# Reading a minibinder interface on a YbaB/EbfC family protein

The target is a YbaB/EbfC DNA-binding family protein from Micromonosporaceae, possibly a single domain of it: MIDPDARRRIEGMAEQANRFAGQIQDLTGEGSDDTGLVRATCGASGRLVDIELAAETRRMQTYELREAILAATGRAADAASARLAGVVAEMTQGAADGFGTDAVRQAREQVAQYQRLVDAQREKLDQLRGNLGRS

The starting design is an 88-residue minibinder: SNPELEVITILAMRLFEYLRREQGGPPTDEQIEYAVDVLLEFAERHRERFGDVSDEELAEAIAEALLPEVQDEFRRRFRRKAAERRAQ

Folding the sequences together gives this model.
């Protein structure tokens, strides 16, 4: 049986995670091409959720429009990624607030270990993609 | 990327680090069971946001972020309890 104080702390962690999930659900990034005629909006996953084309794009050649779309969407995805990184950083820093000085130090060590694990997982996935592409 | 996968993984790491600290060592089977219940509740609440990630893929992704001392028991309990929730 789990100690009641431990249950309350664990439930608090879950409630905080639900709040961060809500922030991520509404999170977007926006970007435009150099001309400003193409504007894209991406969600936290990097998925394109909207694109606006000004009427002037009808006068662009297809290669110009292609380049504008790639630029706008890339910048939107980058903006969304930067915002997501901020929410993740806030989430890991919030772990320290409930436990005092030793807990703050432990949370910071966990954040550092966490970054190493995220980086390693990304590298592992890149290796798997590379190996599959060689087949 | 899957942002919900990142959040549930962070939650799992926080839960198990807390339990390890409170236990002064590896968490008990009962503590692992409770942590799994909390994680499954989060996963069910946000199910649509996970996309095509199966319960088996979720168990593996979370377990890889945990200390080796709990990985196998976590996988076993997570998979079992996820199957039980699907049967309800």
């Amino acid at each position: 049986m789990i100690d009641p104080d431990a249950r309350r702390r664990i439930e608090g962690m879950a409630e905080q995670a639900n709040r961060f999930a809500g922030q991520i659900q509404d999170l977007t990034g926006e970007g435009s091409d150099d001309t400003g005629l193409v504007r894209a909006t991406c969600g936290a996953s990097g998925r394109l959720v909207d694109i606006e084309l000004a009427a002037e794009t009808r006068r662009m050649q297809t290669y110009e429009l292609r380049e504008a779309i790639l630029a706008a969407t890339g910048r939107a995805a980058d903006a969304a990624s930067a915002r997501l990184a901020g929410v993740v950083a806030e989430m890991t820093q919030g772990a320290a607030d409930g436990f005092g000085t030793d807990a703050v130090r432990q949370a910071r060590e966990q954040v550092a270990q966490y970054q190493r694990l995220v980086d390693a997982q990304r590298e592992k996935l890149d290796q798997l993609r590379g190996n599959l592409g060689r087949s | 990327s899957n942002p919900e996968l990142e959040v549930i993984t962070i939650l799992a790491m926080r839960l198990f680090e807390y339990l390890r600290r409170e236990q002064g060592g590896p968490p008990t089977d009962e503590q692992i069971e409770y942590a799994v219940d909390v994680l499954l509740e989060f996963a069910e609440r946000h199910r649509e946001r996970f996309g095509d990630v199966s319960d088996e893929e979720l168990a593996e992704a979370i377990a890889e972020a945990l200390l080796p001392e709990v990985q196998d028991e976590f996988r076993r309990r997570f998979r079992r309890k996820a199957a039980e929730r699907r049967a309800q």

The site is largely helical. The binder's first helix lies against target residues including I10, M13, A14, A17, V88 and M91. Its second helix follows the target from M1 and I2 to N18, A21 and Q25.

Every structure here is a model, and every effect on binding is predicted by scoring it, not measured. Each mutant is built on the best design so far, the incumbent, and compared with it.

## 1. I10->L and L11->K

How do I10->L and L11->K, neighbours in the binder's first helix, fare together?

Prediction: The mutant is a far poorer predicted binder, with no reliable pose. In the incumbent, binder I10 rests on target V88 and M91, and binder L11 on target M13, A14 and A17. Placing a charged lysine against that nonpolar patch is a plausible cause, although the swaps are not separated.

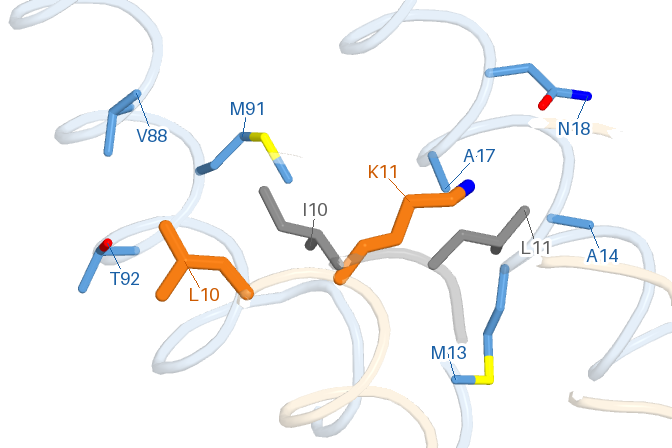
Binder swaps I10->L and L11->K near target M13, A14, A17, V88 and M91, with old side chains gray, new ones orange and target residues blue. Throughout, dashed lines are the polar contacts of just the one model drawn; the text follows the consensus of the predictions, so the two can differ.

## 2. R14->G

What happens when R14->G removes a side chain from the first helix?

Prediction: The swap is predicted to be deleterious. Arginine lies against target M13 and A95 and hydrogen-bonds to target Q16, whereas glycine only grazes target M13 and F99. The lost contacts probably matter, and glycine also tends to destabilize helices.

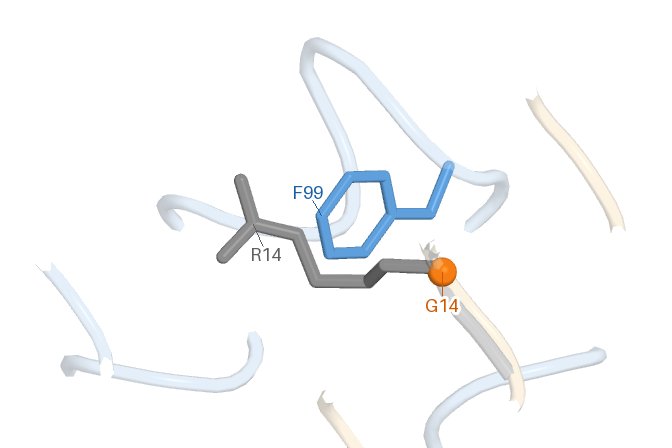
R14->G near target F99, with the old binder overlaid on the new pose.

## 3. R14->L and E17->D

What about R14->L, with E17->D one turn further along?

Prediction: This mutant is inferior by the score. Leucine keeps target A95 but loses target M13 and the bond to Q16. Binder D17 meets target A103, where glutamate only brushed Q110. Elsewhere, binder M13 gains target Q110 and binder P3 loses target S45. The missing hydrogen bond may contribute, but neither swap is isolated.

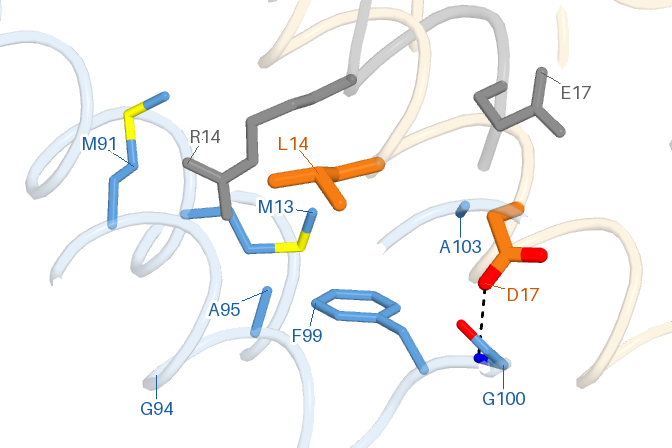
R14->L and E17->D near target M13, A95, F99 and A103.

## 4. L11->I and F42->Y

How does the design respond to L11->I in the first helix and F42->Y in the second?

Prediction: The pair is predicted to be strongly deleterious, and the model cannot place the binder with confidence. Binder L11 and F42 normally share target A17, with F42 also covering target N18 and A21. Isoleucine branches near the backbone and tyrosine adds a hydroxyl, so either might disturb a close fit.

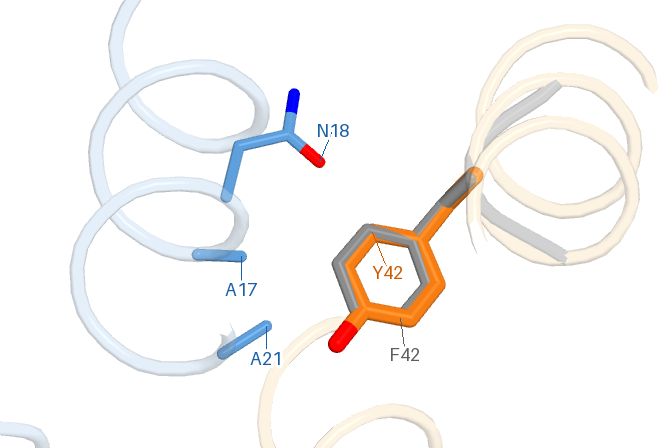
F42->Y near target A17, N18 and A21, with the mutant overlaid on the earlier pose.

## 5. I10->L and F42->H

What follows when I10->L is paired with F42->H?

Prediction: The result is a poorer predicted binder. Binder L10 keeps target V88 and M91 and adds T92. Histidine retains target A17 and hydrogen-bonds to N18, but loses A21, so the bond may not repay the lost nonpolar cover. Because a pose survives with L10, lysine becomes the likelier culprit in the first mutant.

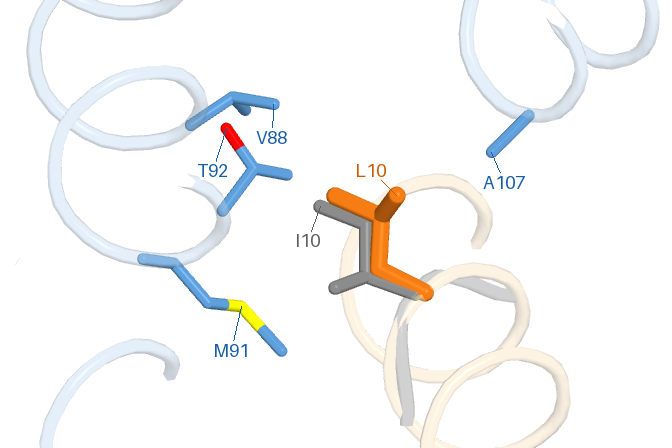
I10->L near target V88, M91 and T92, with the old binder overlaid on the new pose.

## 6. R14->A

How does R14->A, a small residue that suits helices, compare?

Prediction: It is inferior by the score. Alanine touches target F99 and gives up all of arginine's partners. Binder R49 gains a hydrogen bond to the target A21 backbone, while binder P3 loses target S45. Helix destabilization alone now seems an unlikely explanation for the glycine result.

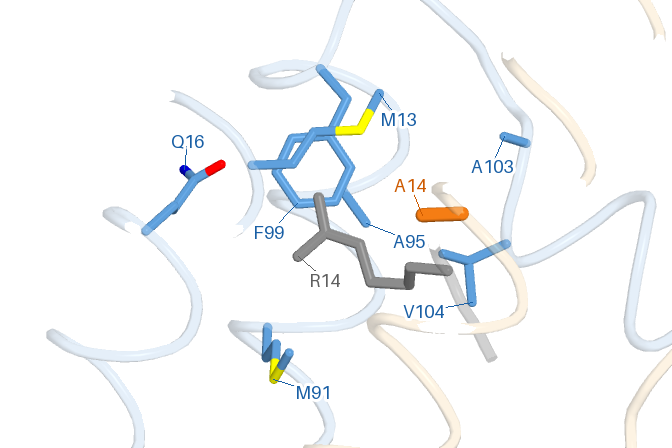
R14->A near target M13, Q16, A95 and F99.

## 7. Y34->K

What does Y34->K do in the second helix?

Prediction: The mutant is a much poorer predicted binder and has no trustworthy pose. Tyrosine spans target I2, R7 and I10. Lysine lacks its broad ring and would bring positive charge near target R7, and either change could explain the loss.

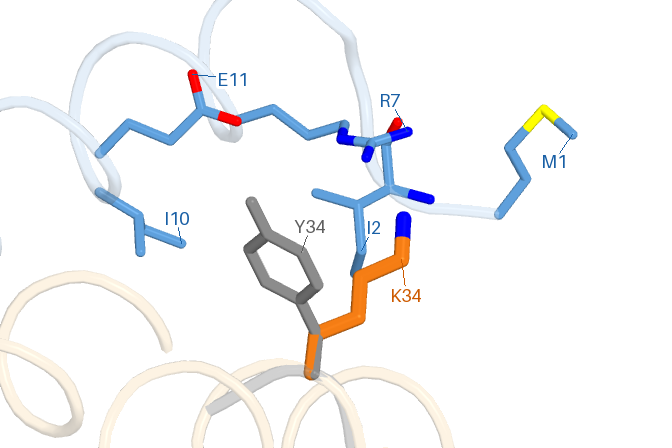
Y34->K near target I2, R7 and I10, with the mutant overlaid on the earlier pose.

## 8. E4->Q

What comes of E4->Q, near the start of the first helix?

Prediction: The swap is predicted to be beneficial, and this mutant becomes the incumbent. Glutamate only skims target A21 and I24. Glutamine settles against A21 and hydrogen-bonds to its backbone, while binder S1 gains a bond to the target S45 backbone. An amide can donate a hydrogen bond to a carbonyl, which a charged glutamate cannot, and that probably helps here.

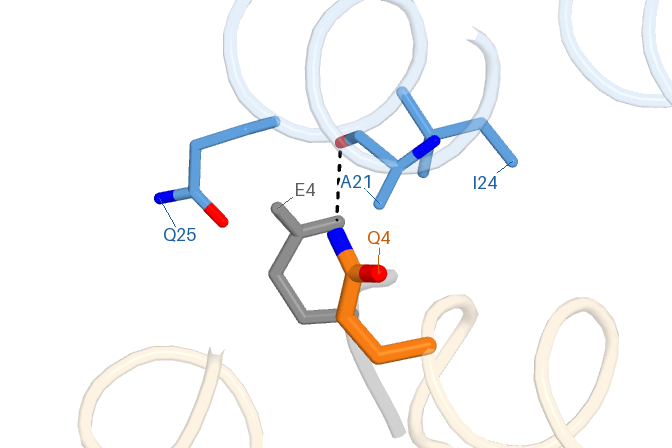
E4->Q near target A21, I24 and Q25.

## 9. R14->F

With Q4 in place, how does the aromatic swap R14->F fare?

Prediction: The mutant is a poorer predicted binder. Phenylalanine reaches target T92, A95, F99, A103 and A107, but loses M13 and the bond to Q16. Broad contact is not enough. Like glycine, leucine and alanine, it has no polar side-chain group, which may be their shared weakness.

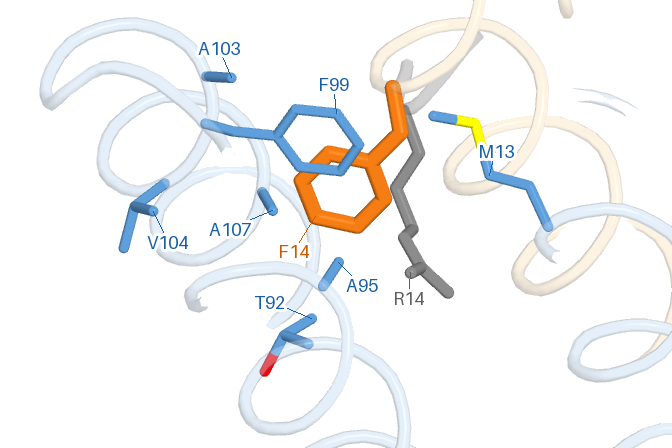
R14->F near target T92, A95, F99, A103 and A107.

## 10. E6->I and Y18->E

What is the effect of E6->I with Y18->E, both in the first helix?

Prediction: The mutant is far inferior by the score, with no dependable pose. In the incumbent, binder E6 hardly meets target V88 and Y114, while binder Y18 covers target A6, R9, I10, M13 and F99. Replacing that ring with a charged group is the likelier problem, though isoleucine may contribute.

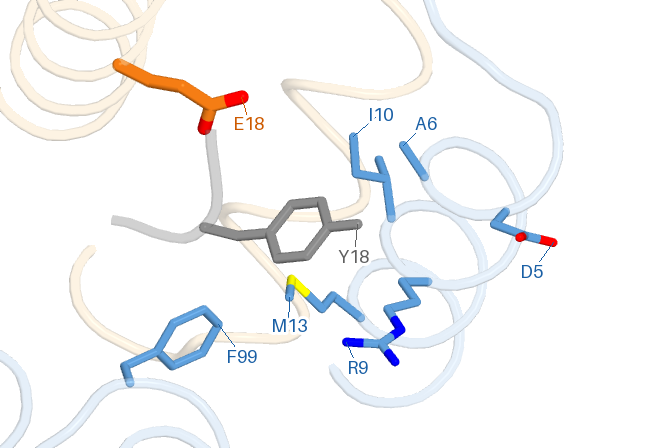
Y18->E near target A6, R9, I10, M13 and F99, with the mutant overlaid on the earlier pose.

## 11. E30->L

How does E30->L, early in the second helix, affect the design?

Prediction: It is predicted to be highly deleterious, leaving the pose uncertain. Glutamate lies against target M1 and hydrogen-bonds to its backbone. Leucine offers neither charge nor a polar group, which may suit the target's amino terminus poorly.

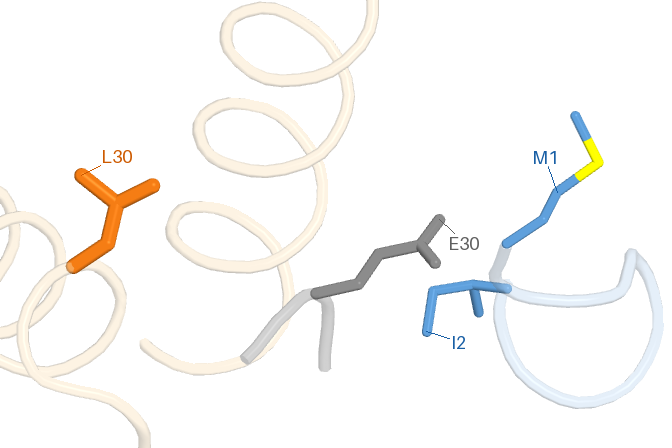
E30->L near target M1 and I2, with the mutant overlaid on the earlier pose.

## 12. L11->F and R14->Q

What happens with L11->F and R14->Q together in the first helix?

Prediction: This mutant is a better predicted binder and takes over as incumbent, keeping Q4. Phenylalanine covers target M13, A14 and A17, as leucine did. Glutamine keeps target A95 and hydrogen-bonds to the M91 backbone in place of Q16. Binder Q4 also gains a bond to target Q25, while binder V7 loses target A17. Fuller packing or the new bonds could be responsible, so the credit belongs to the pair.

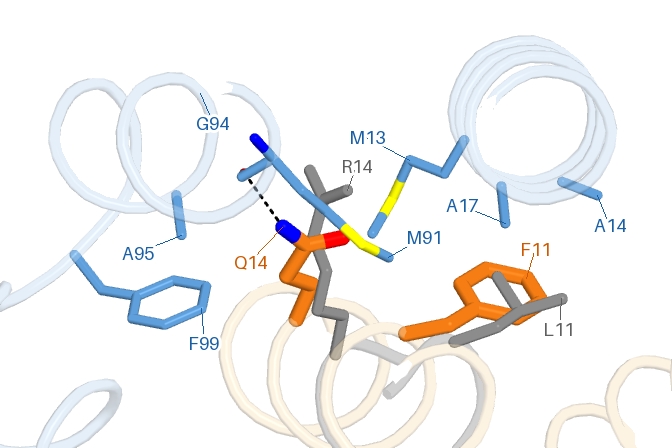
L11->F and R14->Q near target M13, A14, A17, M91 and A95.

## 13. L15->I and H46->N

How do L15->I in the first helix and H46->N in the second compare with the new incumbent?

Prediction: The pair is predicted to be neutral and is not kept. Isoleucine preserves leucine's contact with target I10. Asparagine keeps histidine's hydrogen bond to target N18 but loses A21. Binder V7 and L19 pick up target A17 and I10, respectively. Both swaps conserve the main interaction, which probably explains the tolerance.

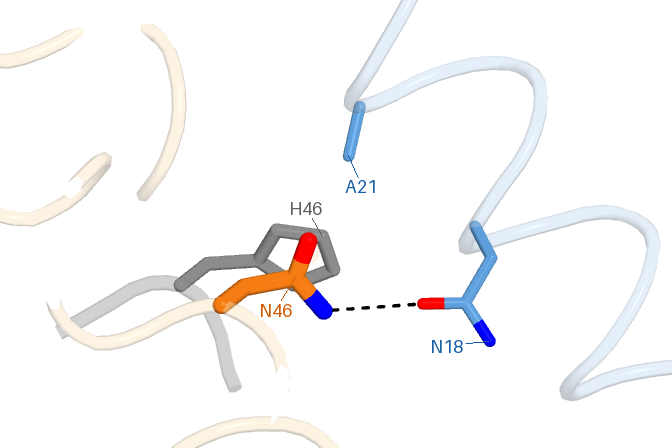
H46->N near target N18 and A21.

## 14. L15->I

What does L15->I do alone?

Prediction: The mutant is level by the score, so the incumbent stays. Binder I15 still meets target I10, and binder L19 joins it. Either aliphatic shape appears to serve, and the comparison suggests that H46->N has little effect too.

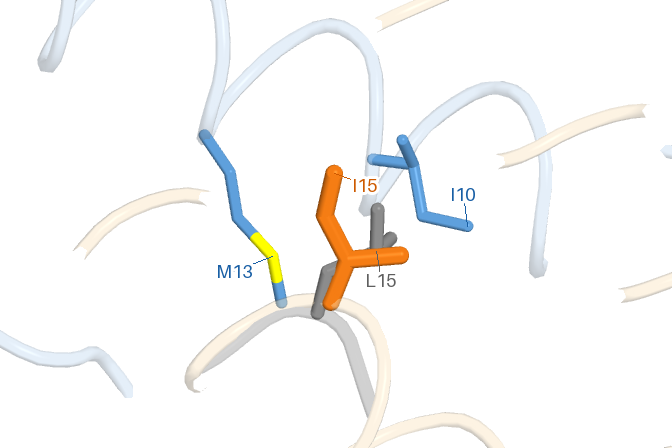
L15->I near target I10 and M13.

## 15. V7->F and Q31->M

What results from V7->F in the first helix with Q31->M in the second?

Prediction: The mutant is a far poorer predicted binder. Valine touches only target M91, while phenylalanine adds A17, F20 and I24. Methionine keeps glutamine's contact with target I2. Binder S1, I10 and M13 also gain partners. These contacts do not explain the drop. The ring might crowd the interface, but it is not tested alone.

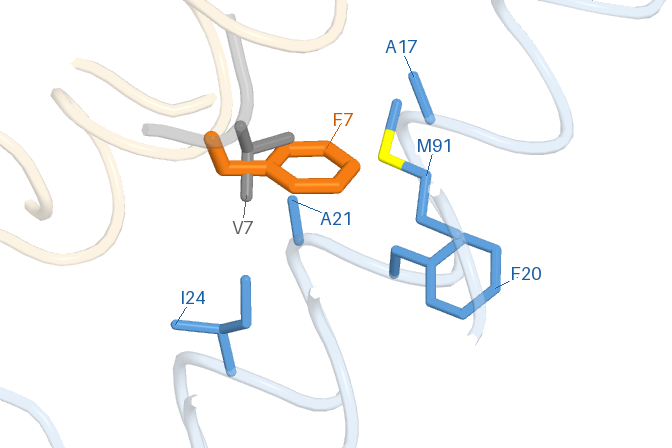
V7->F near target A17, F20, I24 and M91.

## 16. E6->L and F11->L

How does the first helix take E6->L combined with F11->L?

Prediction: The mutant is a comparable predicted binder and is not carried forward. Binder position 6 trades target V88 for L84 and Y114. Binder L11 covers the same target M13, A14 and A17 as phenylalanine, and binder V7 regains A17. Leucine seems adequate at 11, although the two swaps could offset each other.

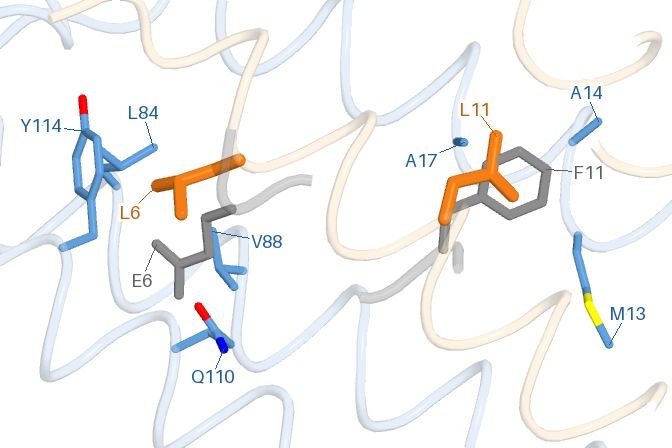
E6->L and F11->L near target M13, A14, A17, L84, V88 and Y114.

## 17. E30->D

What happens when E30->D shortens the acidic side chain in the second helix?

Prediction: The swap is predicted to be neutral, and the incumbent stands. Aspartate loses the hydrogen bond and only brushes target M1. Set beside E30->L, this suggests that charge or polarity matters more than that particular bond.

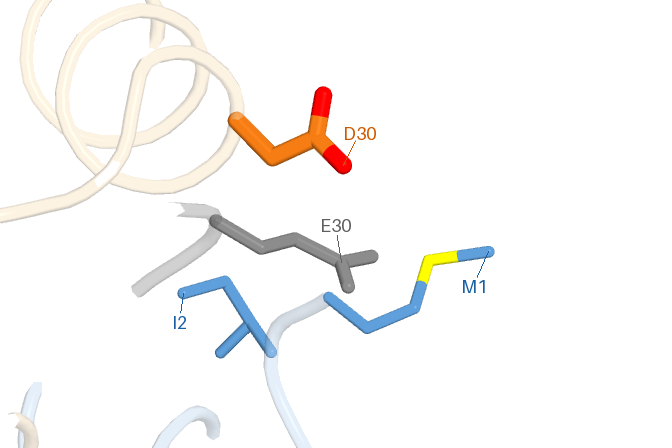
E30->D near target M1 and I2.

## The best design

The best design carries E4->Q, L11->F and R14->Q. It is a better predicted binder than the start, with a confidently modelled interface: SNPQLEVITIFAMQLFEYLRREQGGPPTDEQIEYAVDVLLEFAERHRERFGDVSDEELAEAIAEALLPEVQDEFRRRFRRKAAERRAQ

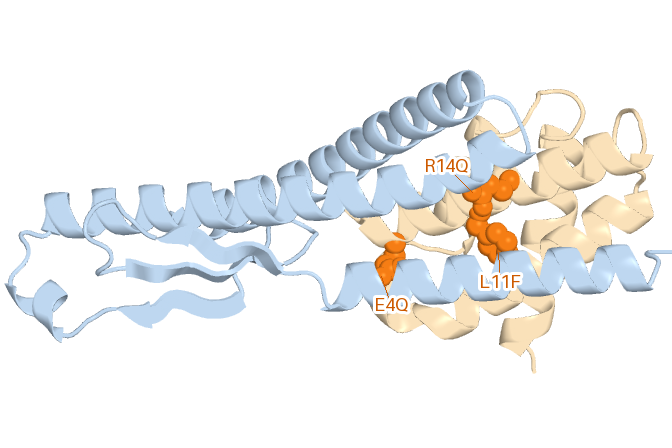
The final complex, with the target pale blue, the binder pale orange and side chains that differ from the start as orange spheres.

## What this target wants

The predictions favor a nonpolar core, with binder V7 and I10 against target M91, and phenylalanine or leucine at binder 11 over target M13, A14 and A17. Target I10 is flanked by binder Y18, Y34 and either leucine or isoleucine at 15, while binder F42 covers target A17, N18 and A21. The evidence for keeping V7, I10, Y18 and F42 comes only from paired swaps.

Around that core, the models favor polar side chains: glutamine at binder 4 by target A21 and Q25, glutamine at 14 (tested alongside F11) by the target M91 backbone, an acid at 30 near target M1, and histidine or asparagine at 46 for target N18.

They disfavor charged replacements at binder 11, 18 and 34, glycine or nonpolar residues at 14, leucine at 30 and possibly a bulky ring at 7. Extra contacts alone do not make a better predicted binder.